User: I'm trying to understand a binding site that poses an awkward chemical problem. It mixes positive and negative side chains with small, flat glycine stretches and only a little greasy surface, so a binder has to pair charges, satisfy polar groups and still bury something. The target is a HicA family toxin from Mycobacteriales, part of a type II toxin-antitoxin system, and the starting binder is a nanobody. I number each chain sequentially from its first residue.

Target sequence: MGDGEFPSLKATKLLQILKKRLGYTVVKGSRKGGGSHCDLVADGRKKIRWAFHNKVSVPPRSVKSVLVDQAGLTVEEAKEVLGIV
Starting nanobody: QVQLQESGGGLVQPGGSLRLSCAASGSIPGFFRMGWYRQAPGKQREPVAISFTAGPPKYAEPVKGRFTISRDNAQNKVYLQMNSLKPEDTAVYYCWLRAVGLTPESWGQGTQVTVSS

Backbone model:
Amino acid sequence: MGDGEFPSLKATKLLQILKKRLGYTVVKGSRKGGGSHCDLVADGRKKIRWAFHNKVSVPPRSVKSVLVDQAGLTVEEAKEVLGIV
Amino acid sequence: QVQLQESGGGLVQPGGSLRLSCAASGSIPGFFRMGWYRQAPGKQREPVAISFTAGPPKYAEPVKGRFTISRDNAQNKVYLQMNSLKPEDTAVYYCWLRAVGLTPESWGQGTQVTVSS
Repeated sequence: MGDGEFPSLKATKLLQILKKRLGYTVVKGSRKGGGSHCDLVADGRKKIRWAFHNKVSVPPRSVKSVLVDQAGLTVEEAKEVLGIV
Repeated sequence: QVQLQESGGGLVQPGGSLRLSCAASGSIPGFFRMGWYRQAPGKQREPVAISFTAGPPKYAEPVKGRFTISRDNAQNKVYLQMNSLKPEDTAVYYCWLRAVGLTPESWGQGTQVTVSS
């Protein structure tokens, strides 16, 4: 609700940001069953549970949650990573 | 595992200019802040200019209007244009780099800037 400063992003764009800007990689073999969940890891950062299909637009609240709650960034750092100030 | 190498220091008269360069090499993080700190003899190392990955750079008050930081992300370099130099700007200038959201910082070896008649 109070996340109006965060954008929605296509899942592929958010994943690209996580990989290119924060150094995350997909853990090989972490996708199981028919689900789309996998783990993302980066040296020195918290593990992310990635739950988005490529075609999904990730809503603002979830973009914030991935960057702040899961990756462990502050709100200010998350905005810097997204290119919004 | 990031290596930083400064260049461009030297001796200059008051009112003169110098341009410092810093090149980053090694295992460079994908998203990082770069900048310059300085340390005068007998004093603590202090920030001079910080280039953030988004938004305007931040400058220490004594250098505002005289120093300009710029960045070449394609080459992983940062520059410090120092104009209207004063004797109190005399210090070793250190390049600094830190990945966003991580605690380890990287430091260069430093380059001496001396402003003297």

How does the starting design handle the site?

Expert: It uses all three binding loops. In CDR1, Phe31 shares a backbone-backbone hydrogen bond with target Arg21 and packs against Arg21 and Val81, while Arg33 forms a salt bridge with target Glu80. In CDR2, Phe52, Thr53 and Ala54 gather around Glu80, with Ala54 also reaching Gly83. In CDR3, Val100 packs on Glu77 and its backbone hydrogen-bonds to Arg45, and Leu102 covers Gly44 and Arg45. Keep in mind that both the structures and the effects on binding I describe come from computation; nothing here was measured at the bench.

User: Start with CDR3, where Val100 meets the target. Can you tell me whether V100Q improves or worsens binding to the target?

Expert: It is predicted to worsen it. In the parent, Val100 packs on Glu77 and its backbone bonds to Arg45. With Gln100 the model no longer settles on a trustworthy placement, so there are no new contacts to compare. A likely reason is that a polar side chain replaces a greasy one where the parent relies on packing. The parent stays as it was.

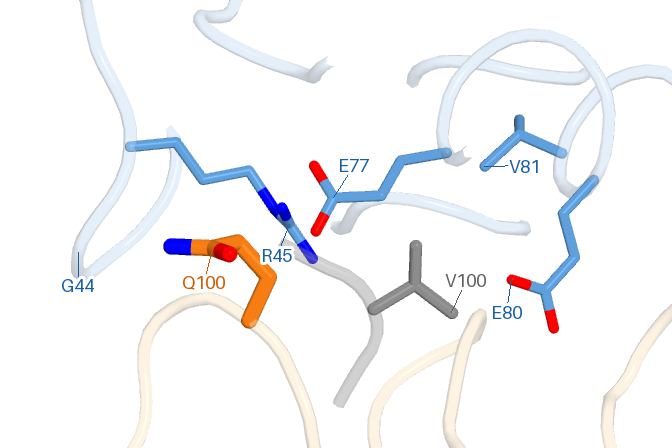
V100Q, with the old side chain in gray, the new one in orange and target residues in blue, including Arg45, Glu77 and Val81. Only one of the repeated predictions is pictured each time, with dashes for its possible hydrogen bonds; the text counts only contacts that most of the models share.

User: Now CDR1. In terms of binding, is the F31Y variant an improvement or a regression over the parent?

Expert: An improvement, and a large one by prediction. Phe31 already packs on target Arg21 and shares a backbone-backbone hydrogen bond with it. Tyr31 keeps both and adds a side-chain hydrogen bond to Arg21. It gives up its own packing on Val81, but Val100 now covers that residue. The inference is that tyrosine keeps the aromatic ring and adds a hydroxyl, which suits a polar, charged neighbor. This substitution is carried forward, so the parent now has Tyr31.

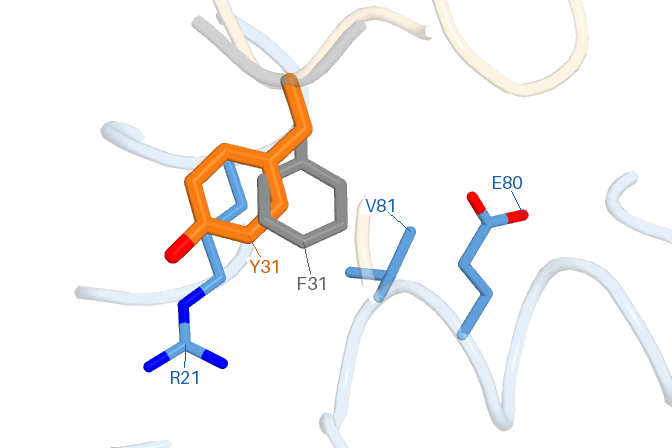
F31Y beside target residues Arg21, Glu80 and Val81.

User: Next door is Gly30, also in CDR1. Would G30D make the binder better?

Expert: Probably not; it looks far worse. Gly30 only grazes target Lys20, Arg21, Leu22 and Gly23. An acid near a lysine and an arginine sounds attractive, yet the modelled complex with Asp30 is too uncertain to show any pairing. Perhaps this tight spot simply has no room for a side chain. Gly30 stays.

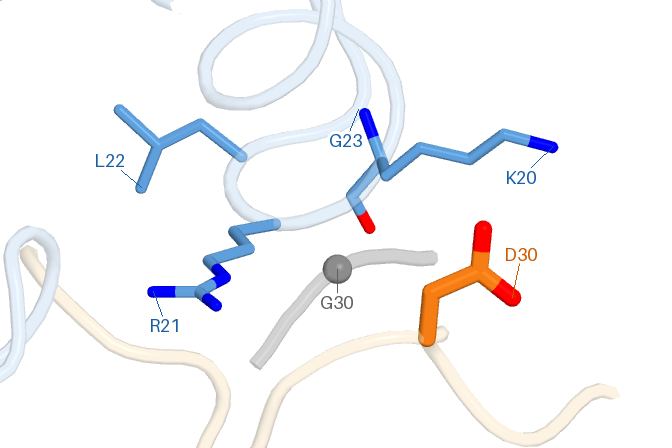
G30D near target residues Lys20, Arg21, Leu22 and Gly23.

User: Serine is smaller and uncharged. Does G30S strengthen the binding of the binder to the target?

Expert: No, binding is predicted to get much weaker. The glycine's light contacts with Lys20 to Gly23 are not replaced by anything readable, because the model cannot place this variant with confidence either. Since serine carries no charge, charge alone is unlikely to be the problem; even a small side chain may be too much. The parent keeps Gly30.

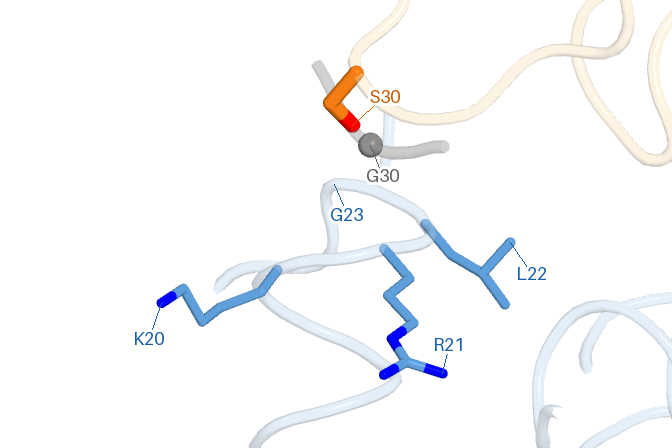
G30S near target residues Lys20, Arg21, Leu22 and Gly23.

User: And a longer polar side chain? Can you tell me whether G30Q improves or worsens binding to the target?

Expert: It worsens it, by a wide margin in the prediction. Gln30 could in principle reach further across the Lys20 to Gly23 stretch and offer hydrogen bonds, but no dependable pose emerges to show that it does. Its bulk, where glycine has none, is the simplest explanation. The parent is unchanged.

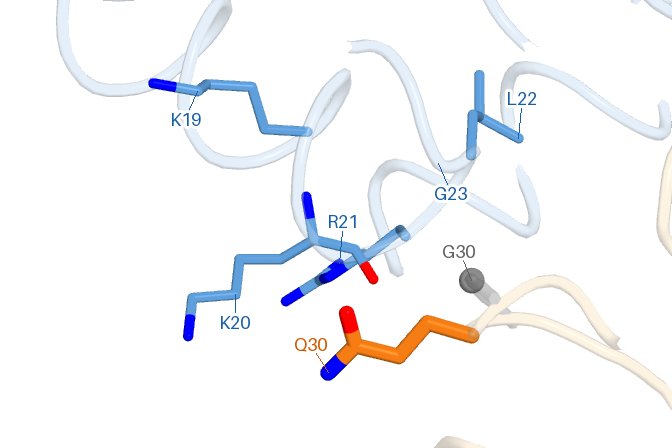
G30Q near target residues Lys19, Lys20, Arg21, Leu22 and Gly23.

User: Moving to CDR2, in terms of binding, is the A54L variant an improvement or a regression over the parent?

Expert: A regression, and a large one as modelled. Ala54 packs on target Glu80, Gly83 and Val85. Leucine offers more greasy surface, but the predicted complex loses its definition, so no contacts can be credited to it. The inference is that the small alanine fits close to the target and the larger leucine does not. Ala54 stays.

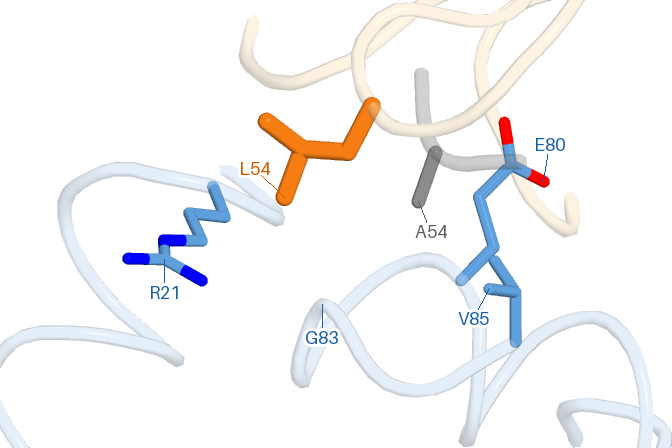
A54L beside target residues Arg21, Glu80, Gly83 and Val85.

User: Leu102 sits in CDR3, over Gly44 and Arg45. Would L102I make the binder better?

Expert: Probably not; it looks far worse. Leu102 packs on both Gly44 and Arg45, whereas Ile102 keeps only Arg45. Val100 also loses its packing on Val81. Isoleucine is just as greasy as leucine, so the difference presumably lies in its shape, which branches closer to the backbone. The parent keeps Leu102.

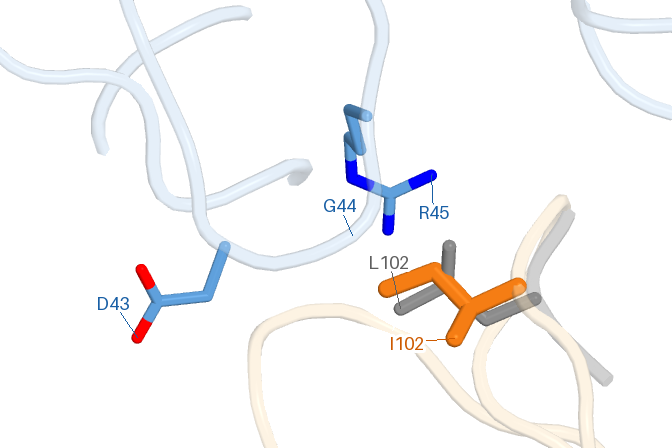
L102I beside target residues Asp43, Gly44 and Arg45.

User: Back in CDR2, does G55N strengthen the binding of the binder to the target?

Expert: No, binding is expected to get much weaker. Gly55 makes only slight contact with target Val85. Asn55 brushes more of the surface, touching Glu80, Gly83, Ile84 and Val85, and Arg33 gains packing on Glu80. Against that, neighboring Thr53 loses its packing on Glu80 and both hydrogen bonds to it. The added side chain may be displacing Thr53, trading firm contacts for faint ones. Gly55 stays.

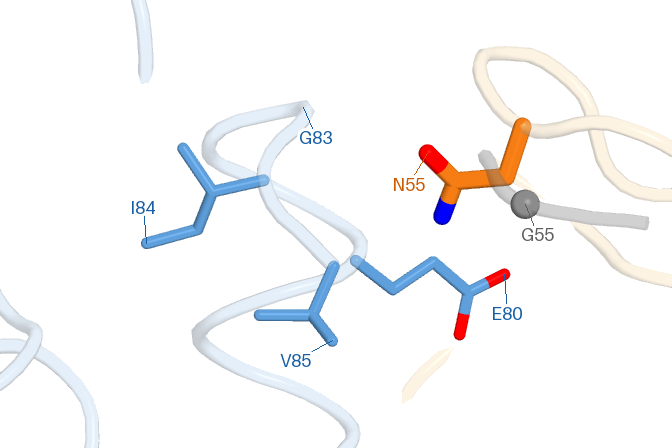
G55N near target residues Glu80, Gly83, Ile84 and Val85.

User: What about an aromatic at position 30? Can you tell me whether G30Y improves or worsens binding to the target?

Expert: It is predicted to worsen it severely. A tyrosine could in theory lie against Lys20 or Arg21, but the modelled complex is not reliable enough to show any such contact. Aromaticity brings no visible benefit here, and the ring adds a good deal of bulk where the parent has only a hydrogen. Gly30 is retained.

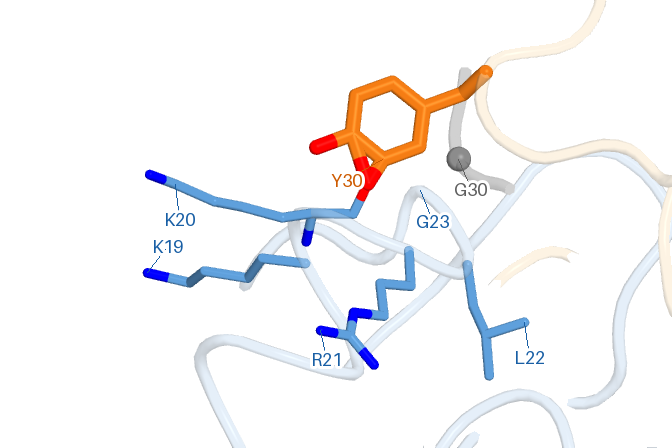
G30Y near target residues Lys19, Lys20, Arg21, Leu22 and Gly23.

User: Val100 now touches Val81 as well as Glu77. In terms of binding, is the V100H variant an improvement or a regression over the parent?

Expert: A regression, predicted to be large. Histidine might have been hoped to interact with Glu77, but the model gives no firm placement from which to read that. As with glutamine, a plausible cause is swapping a greasy side chain for a polar one beside Val81. Val100 stays in the parent.

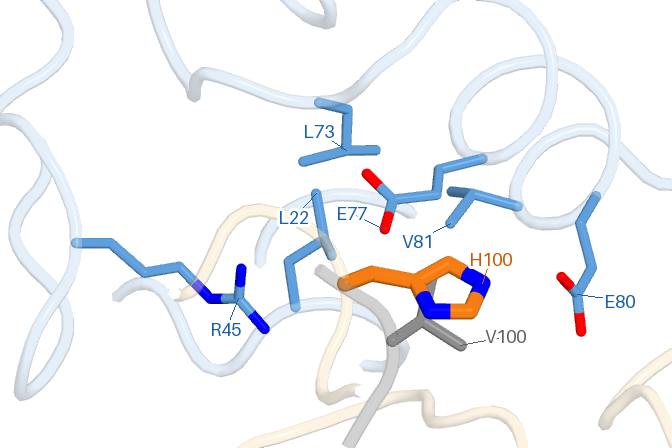
V100H near target residues Leu22, Arg45, Leu73, Glu77, Glu80 and Val81.

User: To cover the opposite charge at position 30, would G30R make the binder better?

Expert: Probably not; it looks far worse. Arg30 would put a positive charge near target Lys20 and Arg21, which is unfavorable on its face. Yet the acidic variant fares badly too, so size remains the reason that covers every case so far. Once again the pose is too uncertain to give contacts, and the parent keeps glycine.

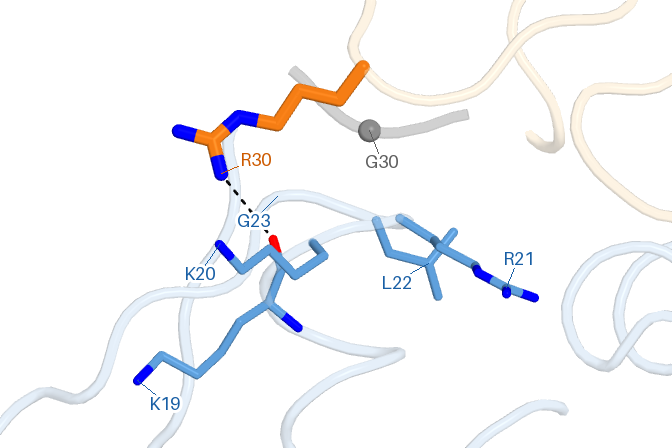
G30R near target residues Lys19, Lys20, Arg21, Leu22 and Gly23.

User: Does L102Y strengthen the binding of the binder to the target?

Expert: No, binding is predicted to get weaker. Tyr102 keeps the packing on Gly44 and Arg45 and even adds a side-chain hydrogen bond to the backbone of Asp43. Elsewhere, Ala54 loses its packing on Glu80. That loss may contribute, but the contacts don't fully account for the result. Leu102 stays.

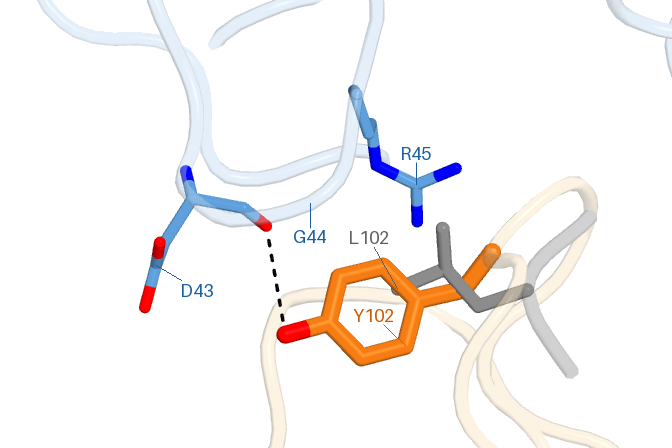
L102Y beside target residues Asp43, Gly44 and Arg45.

User: Ala99, also in CDR3, lies at the edge of the contact. Can you tell me whether A99L improves or worsens binding to the target?

Expert: It is predicted to improve it. Its own contact hardly explains why: Ala99 only skims Arg45, and so does Leu99. The visible gain is in CDR2, where the side chain of Thr53 picks up a hydrogen bond to the backbone of Glu80. How a substitution at position 99 leads to that isn't clear from the contacts. It is carried forward, so the parent now has Tyr31 and Leu99.

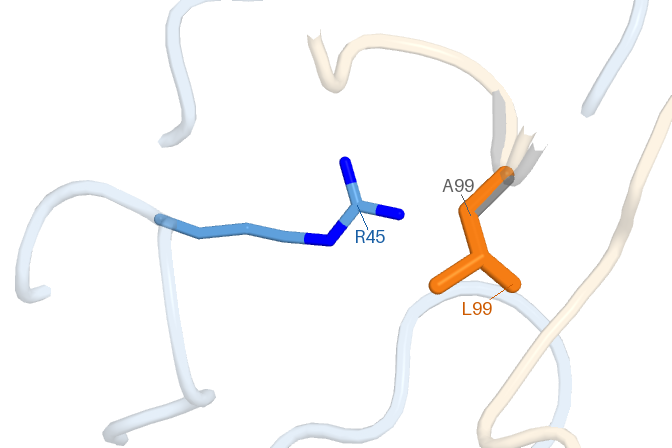
A99L near target residue Arg45.

User: With the parent changed, some substitutions deserve a second look. In terms of binding, is the G30S variant an improvement or a regression over this new parent?

Expert: A regression, again predicted to be large. Gly30 still lies lightly along Lys20 to Gly23, and Ser30 still leaves the model without a pose it can support. Leu99 does not make position 30 any more tolerant of this small side chain. Gly30 stays.

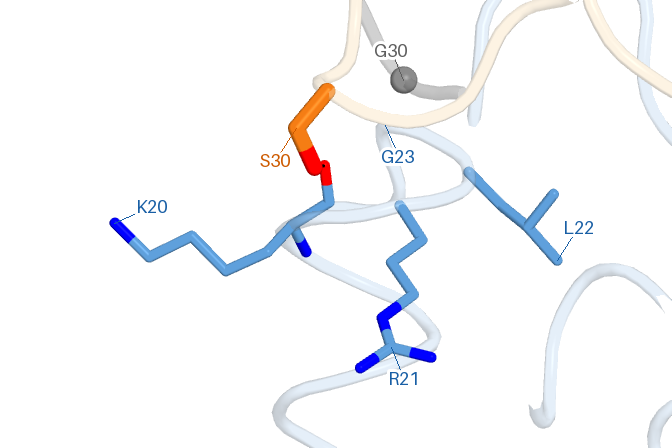
G30S, on the parent carrying Leu99, near target residues Lys20, Arg21, Leu22 and Gly23.

User: Would L102I make the binder better now?

Expert: Probably not; it looks far worse. This time Ile102 keeps the packing on both Gly44 and Arg45, and the listed loss is the hydrogen bond from Thr53's side chain to the backbone of Glu80. That seems modest beside so large a predicted drop, so the contacts explain it only in part. The parent keeps Leu102.

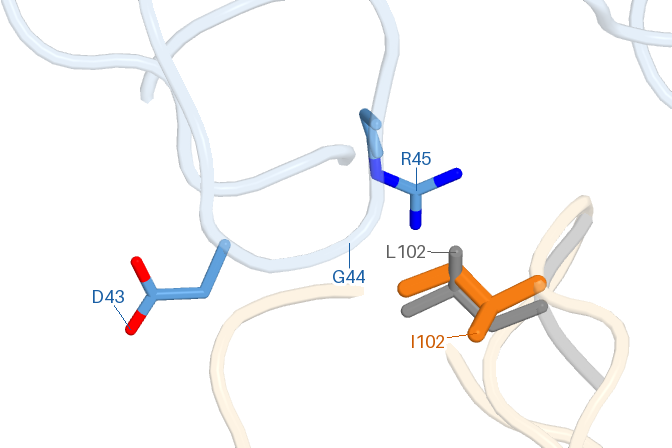
L102I, on the parent carrying Leu99, beside target residues Asp43, Gly44 and Arg45.

User: And on this parent, does A54L strengthen the binding of the binder to the target?

Expert: No, binding is predicted to get much weaker. Here the contacts can be read: Leu54 still packs on Gly83 but loses Glu80, and Thr53 loses all three of its hydrogen bonds to Glu80. The bulkier leucine probably disturbs the close fit that Thr53 depends on. Ala54 stays.

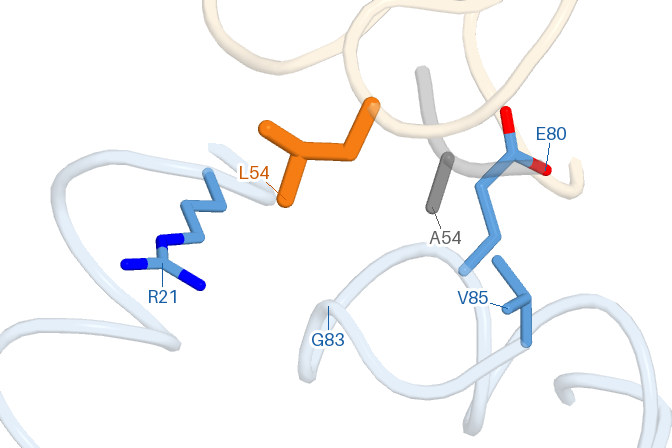
A54L, on the parent carrying Leu99, beside target residues Arg21, Glu80, Gly83 and Val85.

User: So which design comes out best overall?

Expert: The one carrying F31Y and A99L, predicted to bind far better than the starting nanobody, with a confidently modelled interface. Whether it binds in reality is unknown.

Best design: QVQLQESGGGLVQPGGSLRLSCAASGSIPGYFRMGWYRQAPGKQREPVAISFTAGPPKYAEPVKGRFTISRDNAQNKVYLQMNSLKPEDTAVYYCWLRLVGLTPESWGQGTQVTVSS

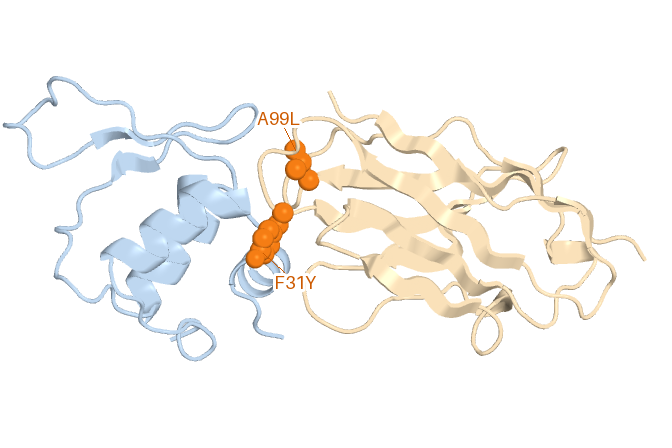
The whole complex, with the target in pale blue, the nanobody in pale orange and the side chains that differ from the start as orange spheres.

User: What does this target want from a binder, then?

Expert: The predictions favor a hub around target Glu80. Arg33 supplies the opposite charge, Thr53 a small side chain that can hydrogen-bond, and Phe52 packing, though none of these three was itself varied. Beside them, position 54 favors a small alanine over leucine, and position 55 favors glycine over asparagine, seemingly because both leave Thr53 undisturbed.

Facing Arg21, position 31 favors an aromatic ring with a hydroxyl: tyrosine over phenylalanine. Position 30 favors glycine, since acidic, basic, polar and aromatic replacements all fare far worse.

In CDR3, position 100 favors greasy valine over glutamine or histidine, and position 102 favors leucine over isoleucine or tyrosine, even when most contacts survive. Leucine is favored over alanine at position 99, for reasons the contacts leave open.

What to avoid, then, is bulk at the tight glycine and alanine positions, polarity at position 100, and the assumption that an extra contact always helps: Asn55 and Tyr102 both gain contacts, and both are predicted to bind less well.